Researcher: A site on the epsilon subunit of Youngiibacter ATP synthase F1 mixes greasy and charged side chains across strands and loops. A helical minibinder must cover the former without burying the latter unpaired.

The target is: MKTFKLRIVTSRGRLVKTDVESFSGYTTEGSFQILPDHSPIIAILKDTDFTYSENGVKKSIRLEGGIMKFKENRLTITAARGAAV

The starting binder is: SSAAKEIAYKAIEFFYKFFSKLEKLSDEKKEEVLTIFADLMDKLEDVIEEEDLDEEEIEEFEEFIGKAIEAVTSIIS

Modelled complex:
Amino acid sequence: MKTFKLRIVTSRGRLVKTDVESFSGYTTEGSFQILPDHSPIIAILKDTDFTYSENGVKKSIRLEGGIMKFKENRLTITAARGAAV
Amino acid sequence: SSAAKEIAYKAIEFFYKFFSKLEKLSDEKKEEVLTIFADLMDKLEDVIEEEDLDEEEIEEFEEFIGKAIEAVTSIIS
């Protein structure tokens, strides 16, 4: 199954460093889903829960003050706060 | 390095304070701010993953953060 790199850091430290099949949630412009080899994007995330698939297992994470950047098959997220749901 | 990581973490907290103001910006200014954030995110990730930074590298990082904050503040104000 094709994957991309997911990296999430917060003001408290690194929260996630893994490979995932998808990452989904909401930006200020609406809902989104990132899949492998997605085109480059940068967006401001809503303060809400996000869902990703890791080895076919769905996981959720709460992020607040998040900004995401996707480039070269890597999704990088910085957030003021974050926690597994 | 522990010191550089702490500075990076604090910078993330500071940028959160500007989020509500971003929605009021024109599309052009919003893109300028997001470009600055994108560059900052790359640098923050590099610093957080780096294990050994000397004092000069830490000072350079602090200056980079300060310039990014100043640029964003100027665009928003």
């Amino acid at each position: 199954m094709k994957t991309f790199k997911l990296r999430i850091v917060t003001s408290r430290g690194r929260l996630v460093k893994t490979d995932v099949e998808s990452f989904s949630g909401y930006t200020t412009e609406g809902s989104f889903q990132i899949l492998p080899d997605h085109s480059p994007i940068i967006a401001i995330l809503k303060d809400t829960d996000f869902t990703y698939s890791e080895n076919g297992v769905k996981k959720s994470i709460r992020l607040e003050g998040g900004i995401m950047k996707f480039k070269e098959n890597r999704l990088t997220i910085t957030a003021a706060r974050g926690a597994a749901v | 390095s522990s010191a550089a990581k702490e500075i990076a973490y604090k910078a993330i907290e500071f940028f959160y304070k500007f989020f509500s103001k971003l929605e009021k910006l024109s599309d052009e200014k919003k893109e300028e701010v997001l470009t600055i954030f994108a560059d900052l995110m790359d640098k923050l990730e590099d610093v957080i993953e780096e294990e050994d930074l000397d004092e000069e590298e830490i000072e350079e990082f602090e200056e980079f953060i300060g310039k990014a904050i100043e640029a964003v503040t100027s665009i928003i104000s």

Modeller: All structures and binding outcomes here are computational estimates, and none has been measured.

Researcher: Does the E13L variant bind more tightly than the starting design?

Modeller: Yes, it is predicted to. On the binder's first helix, Glu13 hydrogen-bonds to target Ser11, whereas leucine packs against both Ser11 and Ala80. Nonpolar cover probably suits this spot better than a charge. This variant becomes the current lead.

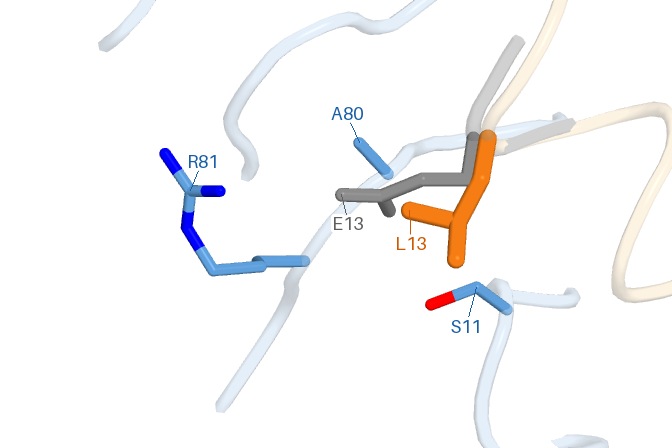
E13L beside target Ser11, Ala80 and Arg81, with the old side chain gray, the new one orange and target residues blue. Throughout, dashed lines are the polar contacts of just the one model drawn; the description keeps to bonds found in a majority of the models.

Researcher: What does D42Y do to the strength of the complex?

Modeller: It weakens it greatly, in the prediction. Asp42, on the binder's second helix, forms a salt bridge with target Lys69. Tyrosine still touches that lysine but cannot balance its charge, which likely explains the loss.

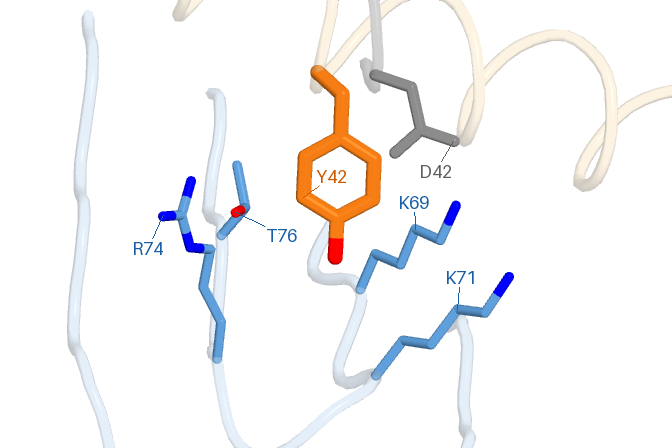
D42Y with target Lys69, Lys71, Arg74 and Thr76.

Researcher: What is your best estimate for I12R?

Modeller: Much weaker binding, by this estimate. Binder Ile12, in the first helix, rests on target Thr78 and Ala79. The arginine variant has no reliable docked arrangement, so I can only infer that a long, charged side chain fits poorly there.

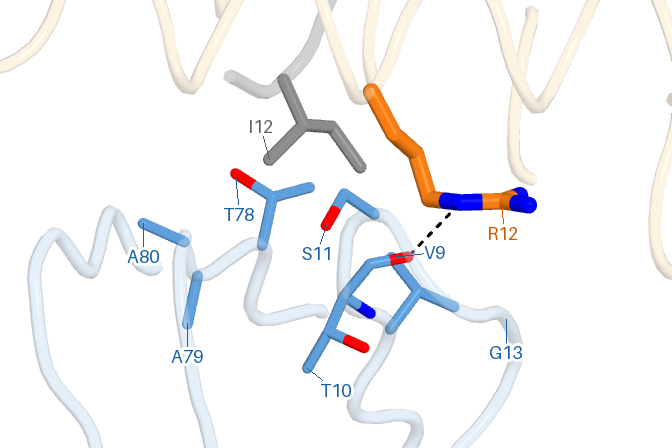
I12R near target Val9, Thr10, Thr78 and Ala79.

Researcher: Does M41F disrupt association?

Modeller: Yes, severely, as modelled. Met41, on the binder's second helix, lies across target Ile67, Met68, Lys69, Thr76, Ile77 and Thr78. Phenylalanine keeps only Ile67 and Thr78, suggesting that a rigid ring cannot settle against these strands.

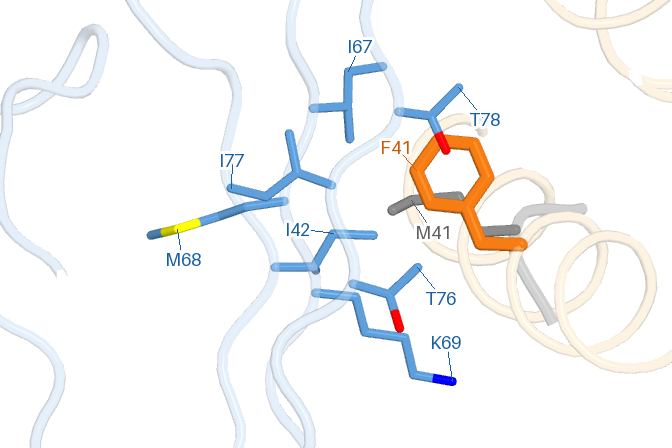
M41F among target Ile67, Met68, Lys69, Thr76 and Thr78.

Researcher: Does F19N compromise binding relative to the current lead?

Modeller: Yes, that is the prediction. Phe19, in the binder's first helix, covers target Ile44, Gly65, Gly66 and Ile67, while asparagine reaches only Ile44. Glycines leave backbone exposed, and a broad ring probably covers it better than a small amide.

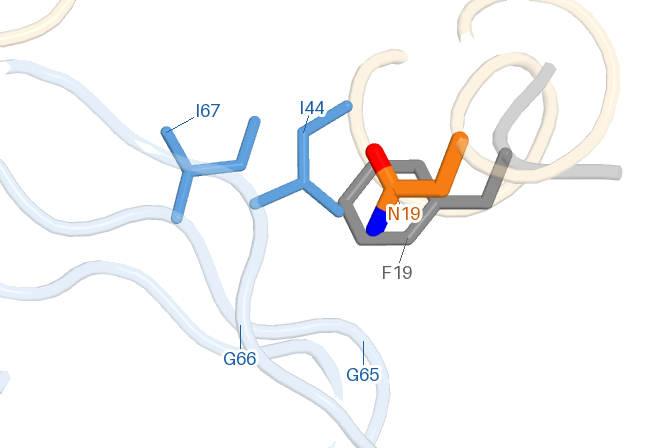
F19N with target Ile44, Gly65, Gly66 and Ile67.

Researcher: Is Y16V better, worse or the same?

Modeller: Worse, as computed. Tyr16, on the binder's first helix, packs against target Gly65 and Ala80 and hydrogen-bonds to Arg81. Valine retains just Ala80, apparently lacking the reach and the polar tip for the rest.

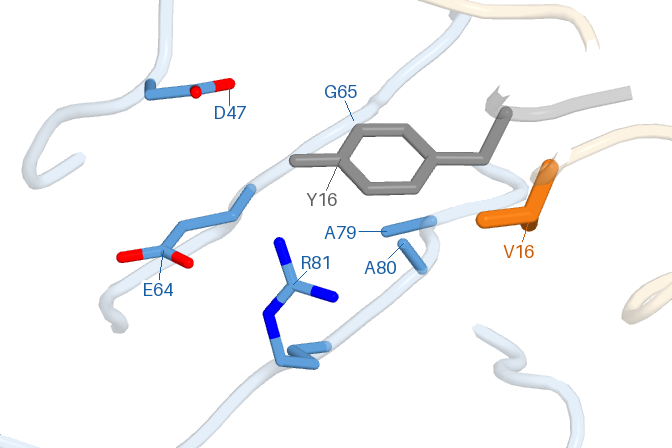
Y16V near target Gly65, Ala80 and Arg81.

Researcher: Does M41H bind more tightly than the current lead?

Modeller: No, predicted binding is far weaker. Histidine hydrogen-bonds to target Thr78 and the Thr76 backbone, but gives up methionine's contacts with Ile67, Met68 and Lys69. The new bonds seemingly cannot repay the lost packing.

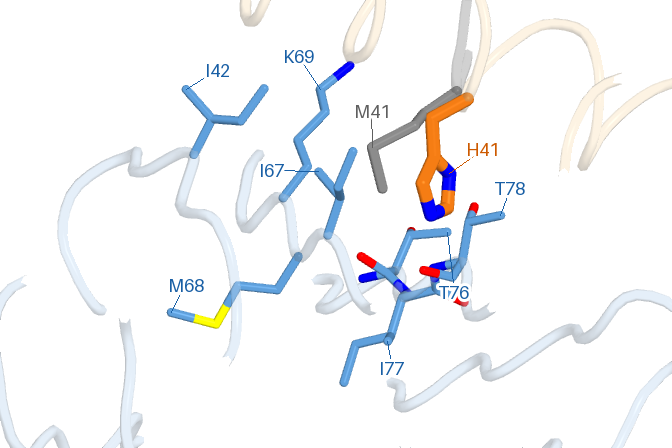
M41H among target Ile67, Lys69, Thr76 and Thr78.

Researcher: How does I7Q affect the complex?

Modeller: It is predicted to weaken it. Neither side chain at this first-helix position holds a steady target contact, so direct contacts don't explain the result. Isoleucine may support the binder's own fold.

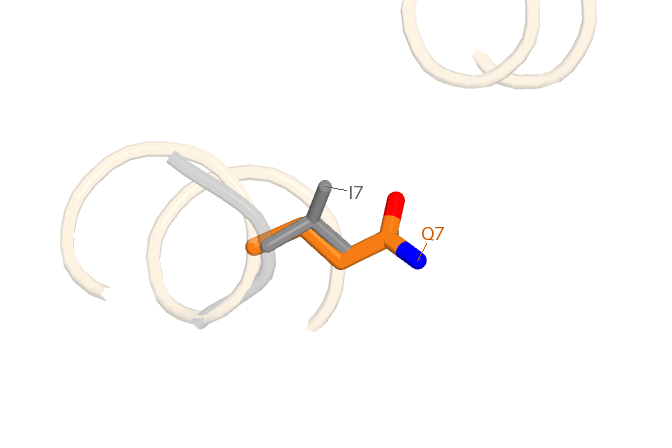
I7Q, with no target residue close enough to draw.

Researcher: Would you expect Y9L to strengthen, weaken or preserve binding?

Modeller: I expect it to weaken binding. Tyr9, on the binder's first helix, spans target loop residues Ser11 and Gly13; leucine touches only Ser11. Binder Leu13 also loses Ser11, so the ring may help seat this stretch of helix.

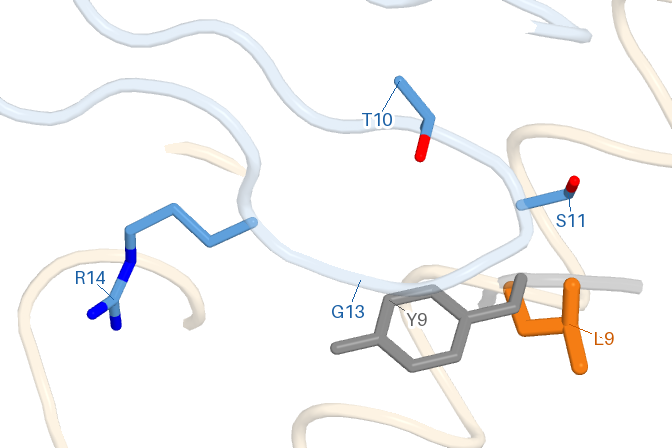
Y9L beside target Ser11, Gly13 and Arg14.

Researcher: Does F37L disrupt association?

Modeller: No, modelled association improves. Phe37, in the binder's second helix, packs against target Ile67, which leucine only grazes. Meanwhile, binder Lys30 gains target Ile44, and binder Glu45 trades target Arg74 for a salt bridge with Arg14. The smaller side chain may let the helices settle differently. The current lead is now E13L+F37L.

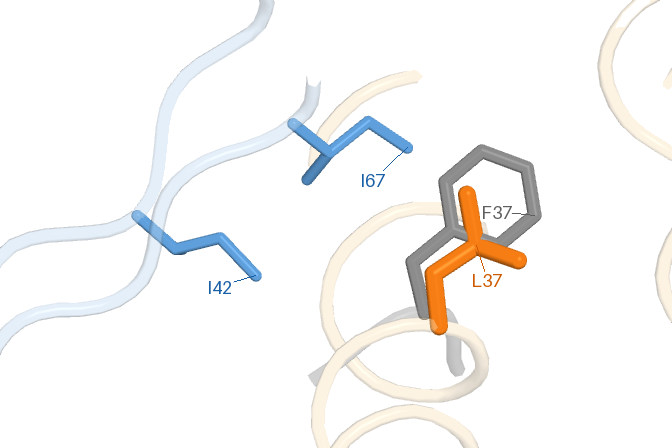
F37L with target Ile42 and Ile67.

Researcher: Is binding compromised by K30P?

Modeller: Yes, badly, in the prediction. Binder Lys30 leans on target Ile44, but the proline variant yields no trustworthy pose. Proline lacks a backbone amide hydrogen and may distort the second helix.

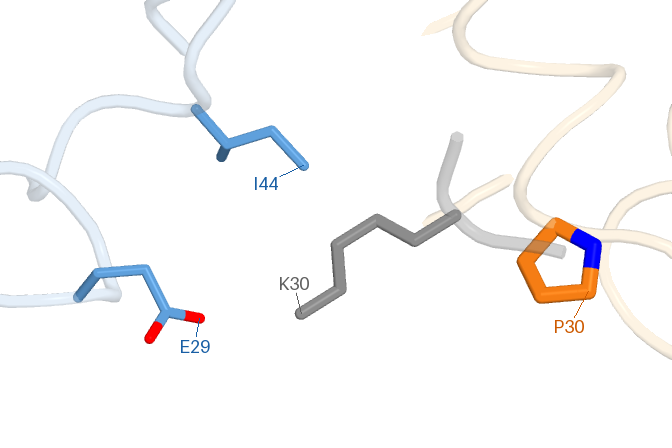
K30P near target Glu29 and Ile44.

Researcher: On this current lead, is Y16V better, worse or the same?

Modeller: Far worse, as computed. Binder Tyr16 now packs against target Arg81 as well as hydrogen-bonding to it. Valine again keeps only Ala80, losing Arg81 and Gly65, which reinforces the case for a long aromatic side chain.

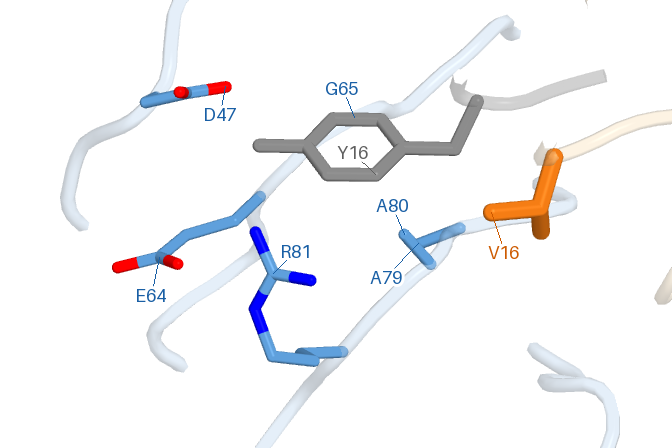
Y16V in the E13L+F37L binder, near target Gly65, Ala80 and Arg81.

Researcher: Does M41I give tighter binding?

Modeller: No, predicted binding is essentially unchanged. Isoleucine keeps target Ile67, Thr76 and Thr78, though it loses Met68, Lys69 and Ile77. Given the phenylalanine and histidine results, the position seems to accept aliphatic shapes over rings. The current lead keeps methionine.

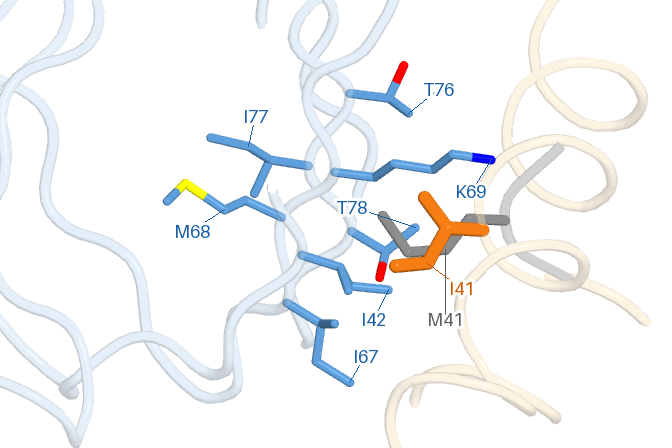
M41I among target Ile67, Thr76 and Thr78.

Researcher: What does I12F do to the complex?

Modeller: It is predicted to weaken it sharply. Binder Ile12 here touches target Thr10 and Ser11, and phenylalanine adds Thr78, Ala79 and Ala80. However, binder Tyr9, Leu13 and Lys30 each lose a contact. Like arginine, the ring may be too large, displacing the helix.

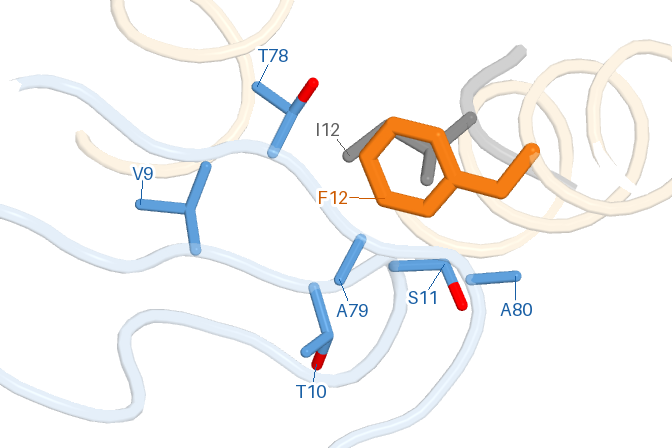
I12F with target Thr10, Ser11, Thr78, Ala79 and Ala80.

Researcher: What is your estimate for E45W?

Modeller: Weaker binding, by this estimate. Glu45, on the binder's second helix, pairs with target Arg14. Tryptophan spreads over Arg7, Val9, Arg14 and Lys17, but this basic patch probably prefers an opposite charge to extra surface.

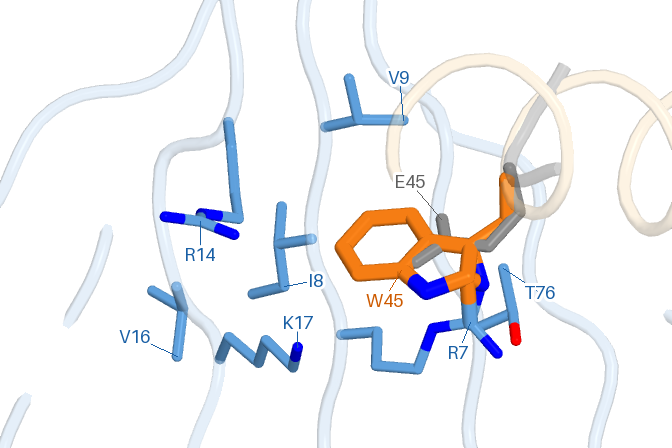
E45W near target Arg7, Val9, Arg14 and Lys17.

Researcher: Does L22H disrupt association?

Modeller: Yes, as modelled. Leu22, in the binder's first helix, only brushes target Ile44, and histidine makes no lasting contact. Binder Phe19 also slips off target Gly65 and Gly66, so leucine may help position that ring.

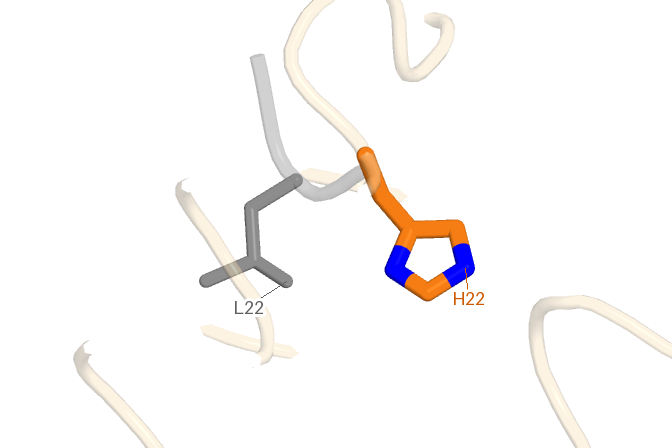
L22H, with the old binder laid onto the new pose and no target residue close enough to draw.

Researcher: Does E50A compromise binding?

Modeller: No, it is a predicted improvement. Neither glutamate nor alanine at this binder loop position steadily touches the target, so the contacts leave the gain unexplained. The current lead becomes E13L+F37L+E50A.

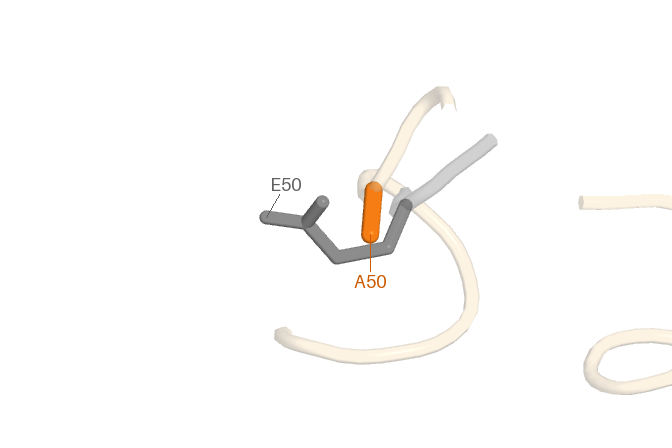
E50A, with no target residue near enough to show.

Researcher: Is A68R better, worse or the same?

Modeller: Worse, in the prediction. This position on the binder's third helix has no steady target contact with either side chain. The interface offers no explanation, though arginine might disturb packing between the helices.

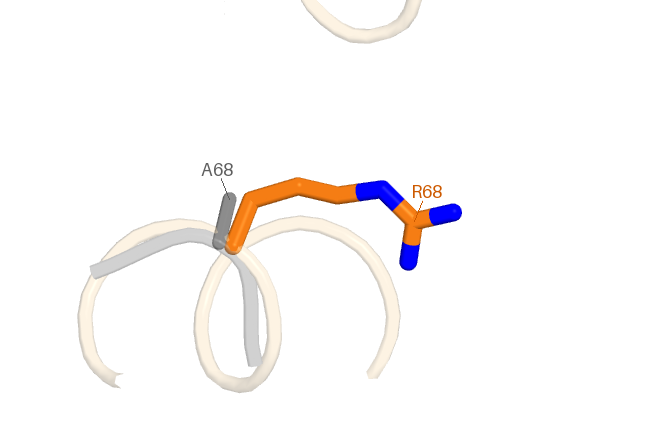
A68R, with no target residue within drawing range.

Researcher: Which design is best overall?

Modeller: E13L+F37L+E50A, which is predicted to bind far better than the start and has a confidently modelled interface.

Its sequence is: SSAAKEIAYKAILFFYKFFSKLEKLSDEKKEEVLTILADLMDKLEDVIEAEDLDEEEIEEFEEFIGKAIEAVTSIIS

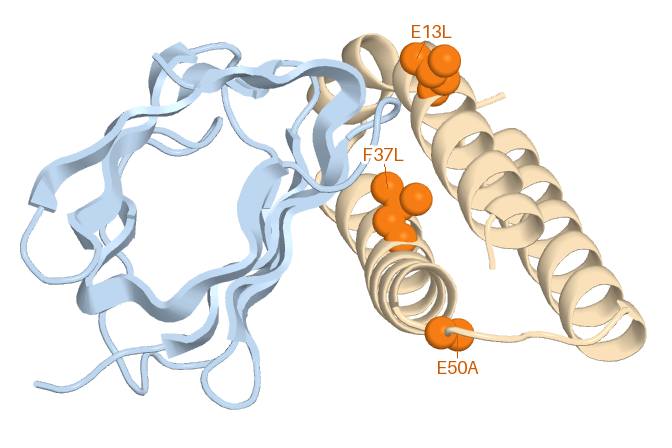
The final complex, with the target pale blue, the binder pale orange and side chains that differ from the start as orange spheres.

Researcher: So what does this target want from a binder?

Modeller: The predictions favor close-fitting nonpolar cover with acids alongside. On the binder's first helix, that means aromatic Tyr9, Tyr16 and Phe19 over the target's glycines, compact Ile12 near target Thr10, and Leu13 against target Ser11. On the second, they favor methionine or isoleucine at 41, against target Ile67, Thr76 and Thr78, and leucine over phenylalanine at 37. Binder Asp42 and Glu45 supply charge partners for target Lys69 and Arg14.

Away from the main contacts, the predictions favor binder Ile7, Leu22, Ala50 and Ala68. They argue against rings at 41, bulk at 12, proline at 30, shrinking the first helix's interface aromatics, and swapping paired acids for aromatics, even when the new side chain touches more of the target.